The target was a DUF4309 domain-containing protein from Paenibacillus.

Target sequence: MRLRGVFLLPLVVWMLAGCGSSSPGLTEEDLSISKIGDSRAKVEYGMDRTDAEKILGTGKKHSSTITHYDPGISVFYRGDKVAGITLGKQSADVYQTSKLIKAGMARSDIREIYGTENARFDSPKSLLYTYDTKEKTFLSDIPKDIDNDELINIIQISIQFDDEENAQSITLIDERMASYLY

Starting nanobody, numbered sequentially along the chain: QVQLQQSGGGLVQAGGSLRLSCAASGRALLIFAMGWFRQAPGKEREFVGGISILSGITTYADSVRGRFTISRDDAKATVYLQMNSLKPEDTAVYYCATQALVEEGGYPVLKRIWGQGTQVTVSS

Here is the predicted structure of the unmutated complex.
Amino acid sequence: MRLRGVFLLPLVVWMLAGCGSSSPGLTEEDLSISKIGDSRAKVEYGMDRTDAEKILGTGKKHSSTITHYDPGISVFYRGDKVAGITLGKQSADVYQTSKLIKAGMARSDIREIYGTENARFDSPKSLLYTYDTKEKTFLSDIPKDIDNDELINIIQISIQFDDEENAQSITLIDERMASYLY
Amino acid sequence: QVQLQQSGGGLVQAGGSLRLSCAASGRALLIFAMGWFRQAPGKEREFVGGISILSGITTYADSVRGRFTISRDDAKATVYLQMNSLKPEDTAVYYCATQALVEEGGYPVLKRIWGQGTQVTVSS
């Protein structure tokens, strides 16, 4: 009898203390996706195209940089290695991120998972989280004199929402790929 | 779709300045970057400078570094190229360009979108 009361009180306090205002940092795993229900079927940042296509199937190449995969996925490749992934609406029942984010998810749920205070940009239509994996911190600014080779250490997670504030697209990408014009 | 409307340009004497504008309109899932290329007659199109929309970081070709500056006005969805200390070798047609993610057939599709071009002529 005494053990049940003690366990309930510490558990409730612990859960409340750990809830809400902070989230874990990000790593390169936050640029990965997996099949829902099979975490071993995973497309990771830096994975070779051939290995990624063992999971995704044969894609339709759109350009030297981007290949489309059913259902509703685009992968950004830098030198045949995964540098970014966009989950579109049609991927919602098939793929999710390492933090269990998927297309169709409500804006409020995504904000809770990444942390409202961590957003670099936050509006009804768009969320942006920027993270420095070297300094291990969310960024409100990126240093303008940062070396181009260091941009691979900057994670960008960008979510766009439809008119009902549900995720229409989720883009997981390094800043070097995101800033590529040429 | 995304459209780029350019303005500015014209004729200027060496040492002068010009400001080019590039206004984006239409729908995109995400705009990654906007920038400027130029092409002189008989030459290949070359990169001038660009800005990452997600980071705000600017990059410039060596030939223009220190003379050209890229800025933006997010409220107008417009990027500017301020060109100072202009030289005759800066004479070219200038094109703005963007890397934009758009929705096509239920897929997120990356597109390179080009502005119509504007002539810059620097007389000696």
């Amino acid at each position: 009898m005494r053990l049940r009361g003690v366990f309930l009180l510490p558990l409730v306090v612990w859960m409340l203390a750990g809830c809400g205002s902070s989230s874990p940092g990000l790593t390169e795993e936050d640029l990965s996706i997996s099949k829902i229900g099979d975490s071993r079927a995973k497309v990771e940042y830096g994975m070779d195209r051939t290995d990624a296509e063992k999971i995704l199937g044969t894609g339709k190449k759109h350009s030297s940089t981007i290949t489309h995969y059913d259902p509703g996925i685009s992968v950004f490749y830098r030198g045949d290695k995964v540098a970014g992934i966009t989950l579109g609406k049609q991927s919602a029942d098939v793929y999710q991120t390492s933090k269990l984010i998927k297309a169709g998810m409500a804006r409020s749920d995504i904000r809770e998972i990444y942390g409202t205070e961590n957003a670099r940009f936050d509006s009804p239509k768009s969320l942006l989280y920027t993270y420095d994996t070297k300094e291990k911190t969310f960024l409100s600014d990126i240093p303008k004199d940062i070396d181009n080779d260091e941009l691979i250490n900057i994670i960008q997670i960008s979510i766009q929402f439809d008119d009902e504030e549900n995720a229409q697209s989720i883009t997981l990408i390094d800043e070097r790929m995101a800033s590529y014009l040429y | 779709q995304v459209q780029l409307q350019q303005s500015g340009g014209g004729l200027v004497q060496a040492g002068g300045s010009l400001r080019l504008s590039c206004a984006a309109s239409g729908r995109a899932l995400l705009i990654f970057a906007m920038g400027w290329f130029r092409q002189a007659p008989g030459k290949e199109r070359e990169f001038v400078g660009g800005i990452s929309i997600l980071s705000g970081i600017t990059t410039y070709a060596d030939s223009v570094r220190g003379r050209f500056t890229i800025s933006r006005d997010d409220a107008k969805a417009t990027v500017y190229l301020q060109m100072n200390s202009l030289k005759p070798e800066d004479t070219a047609v200038y094109y703005c360009a963007t890397q934009a993610l758009v929705e096509e057939g239920g897929y997120p599709v990356l597109k390179r979108i080009w502005g119509q071009g504007t002539q810059v002529t620097v007389s000696s």

All structures and binding effects described here were predicted by computation, and none was measured.

## Variant 1: S52D

S52D was judged a large loss for predicted binding, and the starting design remained the running best. In the binder's CDR2, S52 had hydrogen-bonded to target E175 and rested against target S179. With aspartate there, no reliable complex emerged, plausibly because a hydroxyl donor had given way to a negative charge facing another carboxylate.

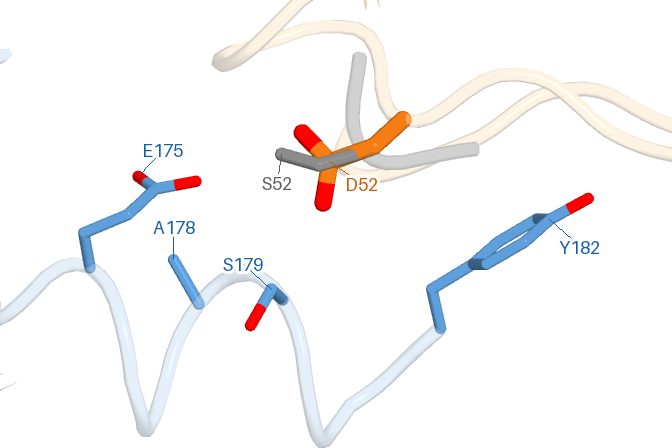
S52D is shown with the old side chain in gray, the new one in orange, and target E175, A178, S179 and Y182 in blue. The close-ups each come from a single predicted structure, whose polar contacts are dashed; the description keeps to bonds found in a majority of the models.

## Variant 2: F32L/Y107V/V109T

The F32L/Y107V/V109T variant was expected to bind more strongly than the running best, and took its place. In CDR1, F32 had touched target F76, T171, I173 and A178, whereas leucine kept only F76. In CDR3, V107 stayed against target G72 but lacked the tyrosine's hydrogen bond to target D70, while T109 met target H68 as valine had. Binder I57 also lost contact with target I146. These sparser contacts did not explain the gain, and no single replacement could be credited.

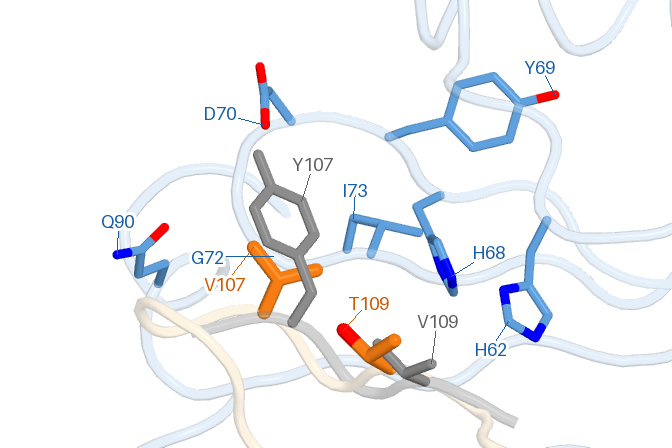
Y107V and V109T are shown with target H62, H68, D70 and G72.

## Variant 3: I51T/S55D

Upon I51T/S55D, the complex was predicted to form far less readily, and the pair was discarded. In CDR2, S55 had hydrogen-bonded to target E175 and, through its backbone, to target R120. The nanobody now sat differently: the D55 backbone bonded to target H68, and T51 to target H62, although I51 had had no steady partner. Repulsion between binder D55 and target E175 may have disfavored the original arrangement.

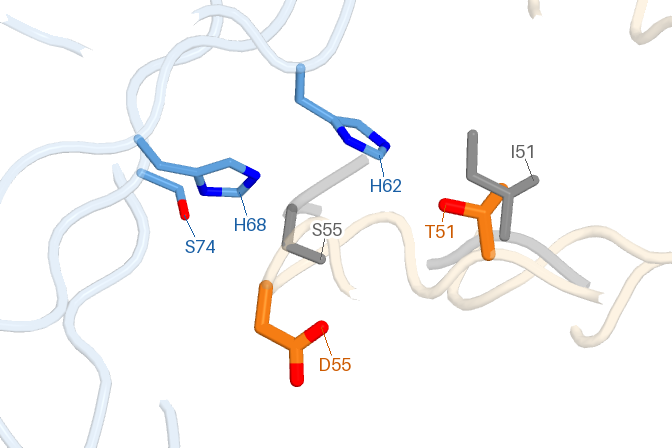
I51T/S55D is shown with target H62, H68 and S74, the old binder being laid onto the new pose.

## Variant 4: I51V/I57M

Per the model, binding after I51V/I57M moved sharply downward relative to the running best. Of these CDR2 residues, I57 had lain against target I142, while I51 had made no lasting contact. The variant could not be placed with confidence. Both replacements preserved hydrophobicity, so side-chain shape may have mattered, either at the interface or within the nanobody.

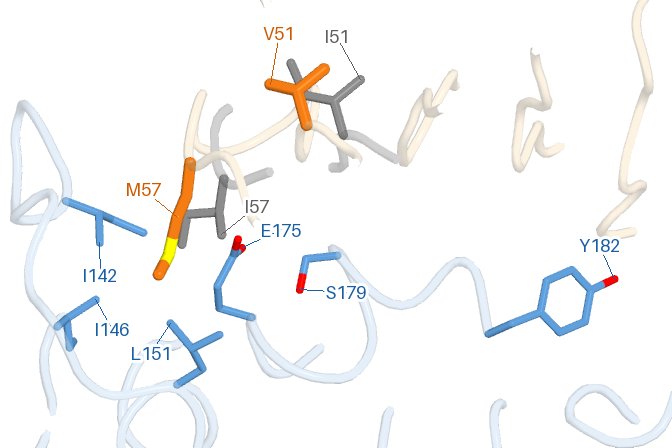
I51V/I57M is shown with target I142, I146, L151 and E175.

## Variant 5: S55K

S55K gave a far worse predicted binder, with no dependable bound structure. The small CDR2 serine had fitted against target E175 and hydrogen-bonded to it, with its backbone bonded to target R120. Although lysine could in principle pair with the glutamate, its long chain probably suited this close approach poorly.

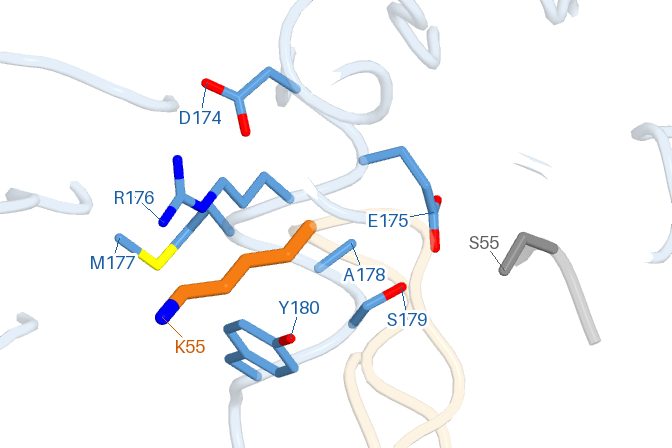
S55K, laid onto the earlier design's pose, is shown with target residues D174 to Y180.

## Variant 6: G105L

G105L amounted to a heavy loss for computed binding. The backbone of G105 in CDR3 had hydrogen-bonded to target Q90, and the leucine variant found no convincing position on the target. Glycine permits backbone angles that other residues resist, so the loop may have needed that freedom.

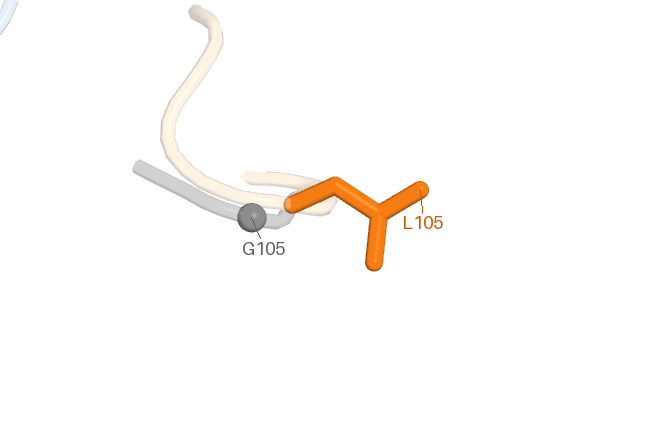
G105L is shown alone, with no target residue close enough to be drawn.

## Variant 7: E103Q

The E103Q variant was expected to show much weaker binding than the running best, and its placement was uncertain. E103 in CDR3 had bonded to target Q168 in the starting design, but in the running best it only grazed target K89. Removing its charge might have weakened an attraction to that lysine, although so slight a contact hardly explained the size of the loss.

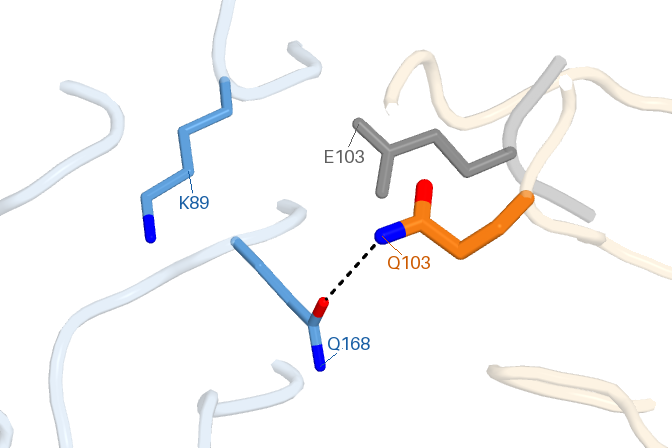
E103Q is shown with target K89 and Q168.

## Variant 8: G106S/V107L

Upon G106S/V107L, the modelled complex formed much less readily. G106 in CDR3 had only brushed target G72 and Q90, whereas serine lay against Q90 and hydrogen-bonded to it. Binder L107 touched target G72, as valine had. The contacts did not account for the decline, which showed that an added hydrogen bond need not improve a design.

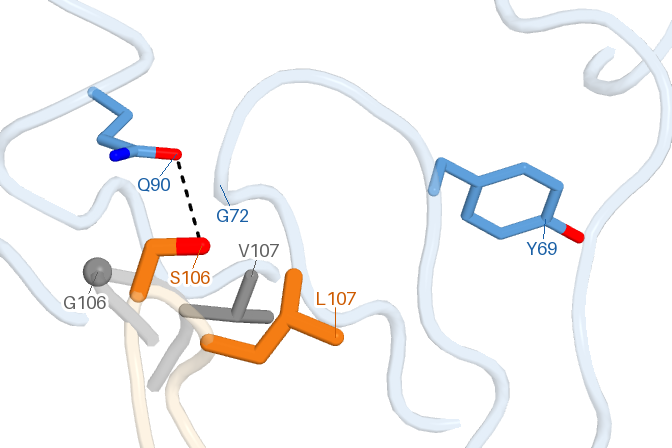
G106S/V107L is shown with target Y69, G72 and Q90.

## Variant 9: Q99R

According to the model, binding after Q99R moved upward, and this variant became the running best. At the start of CDR3, Q99 had contacted target L181 and hydrogen-bonded to its backbone. Arginine instead bonded to the backbone of target M177 and Y180 and lay against Y180 and L181. Its length and donor-rich guanidinium group probably suited the carbonyl oxygens near the target's C-terminus. Elsewhere, binder L32 gained contact with target A178, and binder V107 parted from target G72.

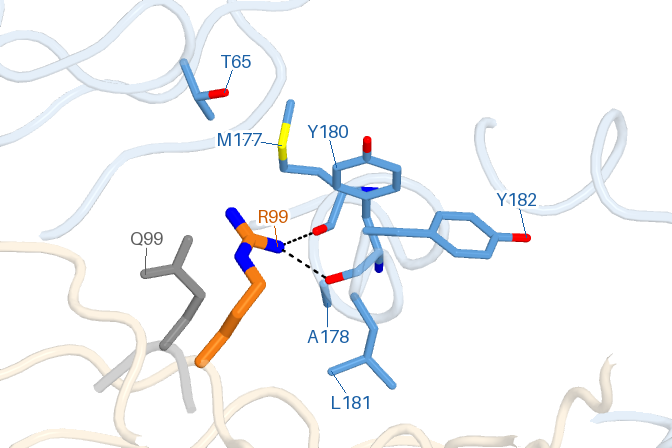
Q99R is shown with target M177, A178, Y180, L181 and Y182.

## Variant 10: S55V

S55V produced a much poorer binder in the prediction, without a credible docked arrangement. Binder S55 had still been hydrogen-bonded to target E175, which a valine side chain cannot do. Together with the lysine result, this suggested that the site favored a small, neutral hydrogen-bond donor.

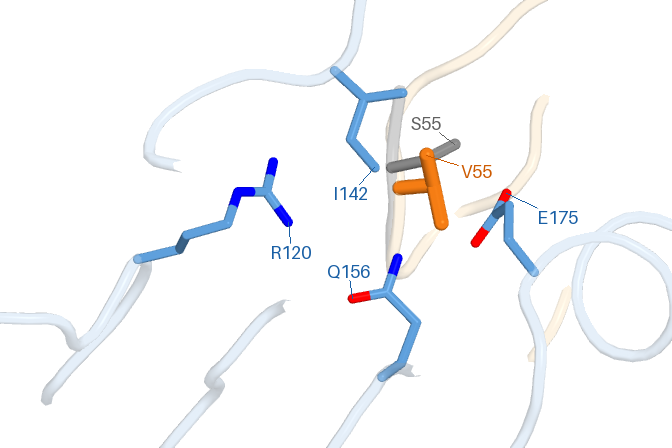
S55V, laid onto the earlier design's pose, is shown with target R120, I142, Q156 and E175.

## Variant 11: L54V/S55D/G56D

L54V/S55D/G56D was assessed as a severe loss for predicted binding and yielded no trustworthy complex. In CDR2, L54 had nestled against target L128 and Q156, S55 had bonded to target E175, and G56 had skimmed target K144. A shorter hydrophobic side chain, added negative charge near the glutamate and the loss of a glycine could each have contributed.

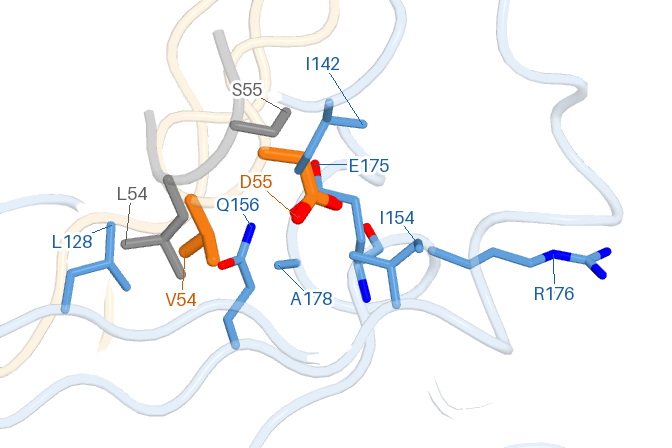
L54V and S55D, laid onto the earlier design's pose, are shown with target L128, I142, Q156 and E175.

## Variant 12: L32F/P108G/T109V

The L32F/P108G/T109V variant was predicted to bind far more weakly than the running best. P108 in CDR3 had sat against target G72, T86 and G88, with a backbone hydrogen bond to target S74, whereas glycine scarcely reached target H68 and S74. Binder V109 retained only marginal contact with target H62 and H68, and binder F32 kept target F76 but not I173 or A178. Binder R99 also lost its bond to target M177, and binder L101 its contact with target F76. Removing the rigid proline may have loosened CDR3, though its effect was not isolated.

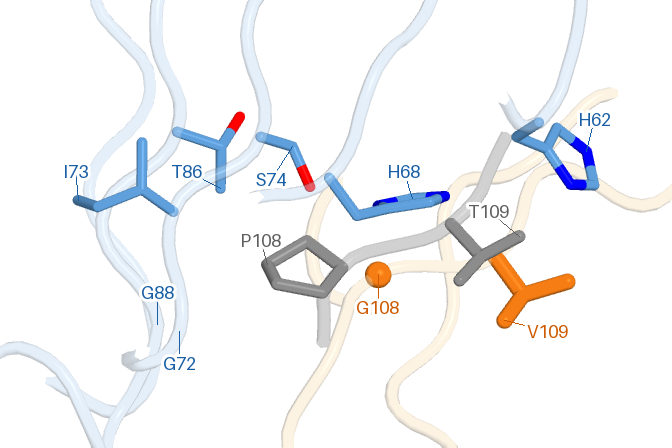
P108G and T109V are shown with target H62, H68, G72, S74, T86 and G88.

## Variant 13: T109V

With T109V alone, the complex was computed to form less readily, so threonine was retained. Binder T109 had touched target H62 and H68, while valine kept only H68. Binder L32 also lost target A178, and new hydrogen bonds from binder E103 and G105 to target Q168 and Q90, respectively, did not compensate. Since threonine and valine are similar in shape, the hydroxyl probably suited the polar histidines better, although no hydrogen bond to them was seen.

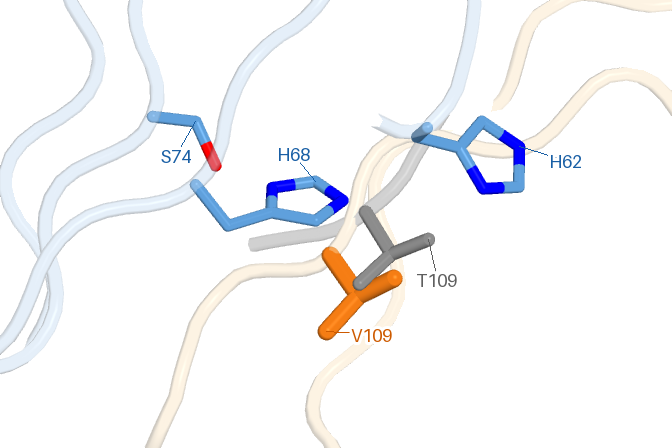
T109V is shown with target H62, H68 and S74.

## Variant 14: L30T/G106T/P108S

In the model, binding after L30T/G106T/P108S fell far below that of the running best, and no bound position was well defined. L30 in CDR1 had lain against target Q160 and T171. In CDR3, G106 had lightly touched target G72 and Q90, while P108 had covered target G72, T86 and G88. The polar replacements may have sacrificed both nonpolar packing and loop shape.

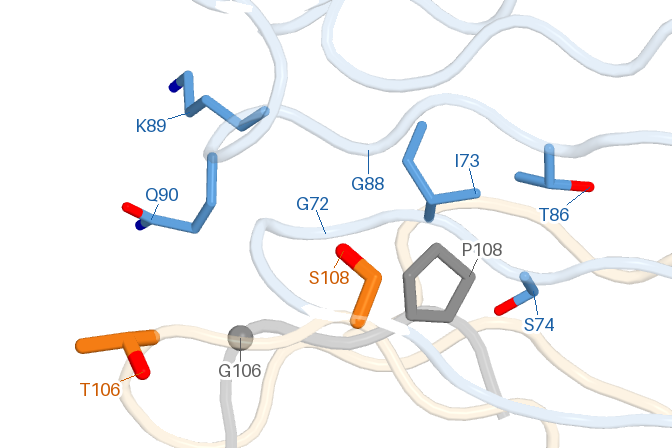
G106T and P108S are shown with target G72, S74, T86, G88 and Q90.

## Variant 15: L30H/G35V/T109L

L30H/G35V/T109L made a far worse predicted binder, which could not be reliably positioned. Histidine displaced the leucine facing target Q160 and T171, and a bulkier, nonpolar residue displaced the threonine beside target H62 and H68. Binder G35 had only just reached target L181, but valine there might have caused crowding. The individual effects could not be separated.

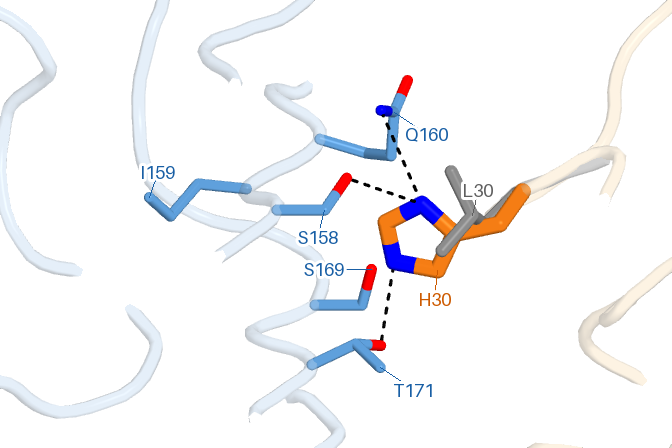
L30H is shown with target S158, Q160, S169 and T171.

## Variant 16: L54T

L54T counted as a large loss for modelled binding and left the complex unresolved. Binder L54 had packed against target L128 and Q156 while its backbone bonded to target R120. Threonine, being shorter and more polar, probably could not fill this partly hydrophobic site.

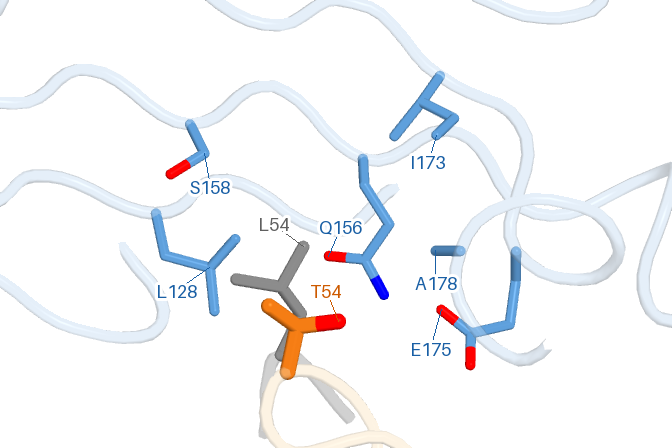
L54T is shown with target L128, Q156, I173 and E175.

## Variant 17: I57L/V107Y

The I57L/V107Y variant was expected to show stronger binding than the running best, and both replacements were kept. In CDR2, L57 preserved the isoleucine's contact with target I142 and added K144 and I146. In CDR3, V107 had rested on target H68 alone, whereas the restored tyrosine spread over target H68, Y69, D70 and G72 and hydrogen-bonded to K60 and D70. Binder P108 shifted its packing from target G72 to S74. Leucine's shape may have fitted the hydrophobic loop residues better, and tyrosine offered a broad ring with a polar tip, but neither was tested alone.

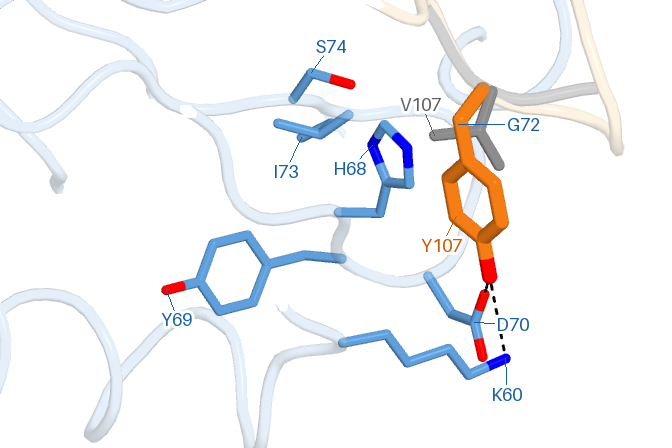
V107Y is shown with target K60, H68, Y69, D70 and G72.

## The final design

Variant 17 was the best design overall and was predicted to bind far better than the starting nanobody. It carried F32L/I57L/Q99R/V109T, position 107 having returned to tyrosine.

Final sequence: QVQLQQSGGGLVQAGGSLRLSCAASGRALLILAMGWFRQAPGKEREFVGGISILSGLTTYADSVRGRFTISRDDAKATVYLQMNSLKPEDTAVYYCATRALVEEGGYPTLKRIWGQGTQVTVSS

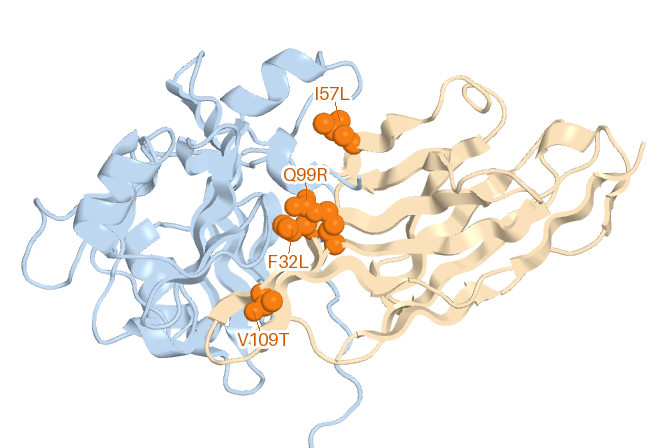
The whole final complex is shown with the target in pale blue, the binder in pale orange, and side chains that differ from the start as orange spheres.

## What the target favored in a binder

In CDR2, the predictions favored small hydroxyl donors, S52 and S55, facing target E175, and a leucine at 54 against target L128 and Q156. In CDR3, they favored arginine at 99 for the backbone near the target's C-terminus, and threonine over valine at 109 beside target H62 and H68. Single replacements supported each of these preferences, as well as keeping binder E103 and G105 despite their sparse contacts.

Evidence from combined replacements was less direct. It pointed to leucines at binder positions 30, 32 and 57, facing target T171, F76 and I142 respectively, to tyrosine at 107 reaching target K60 and D70, and to proline at 108 against target T86. Binder L29, A33, F47, L101, L110 and R112 also lined the final interface but were never varied.

The predictions argued against placing acidic residues near target E175, exchanging binder S55 for a long or nonpolar side chain, making position 54 shorter and polar, or disturbing the glycines and proline that probably shaped CDR3.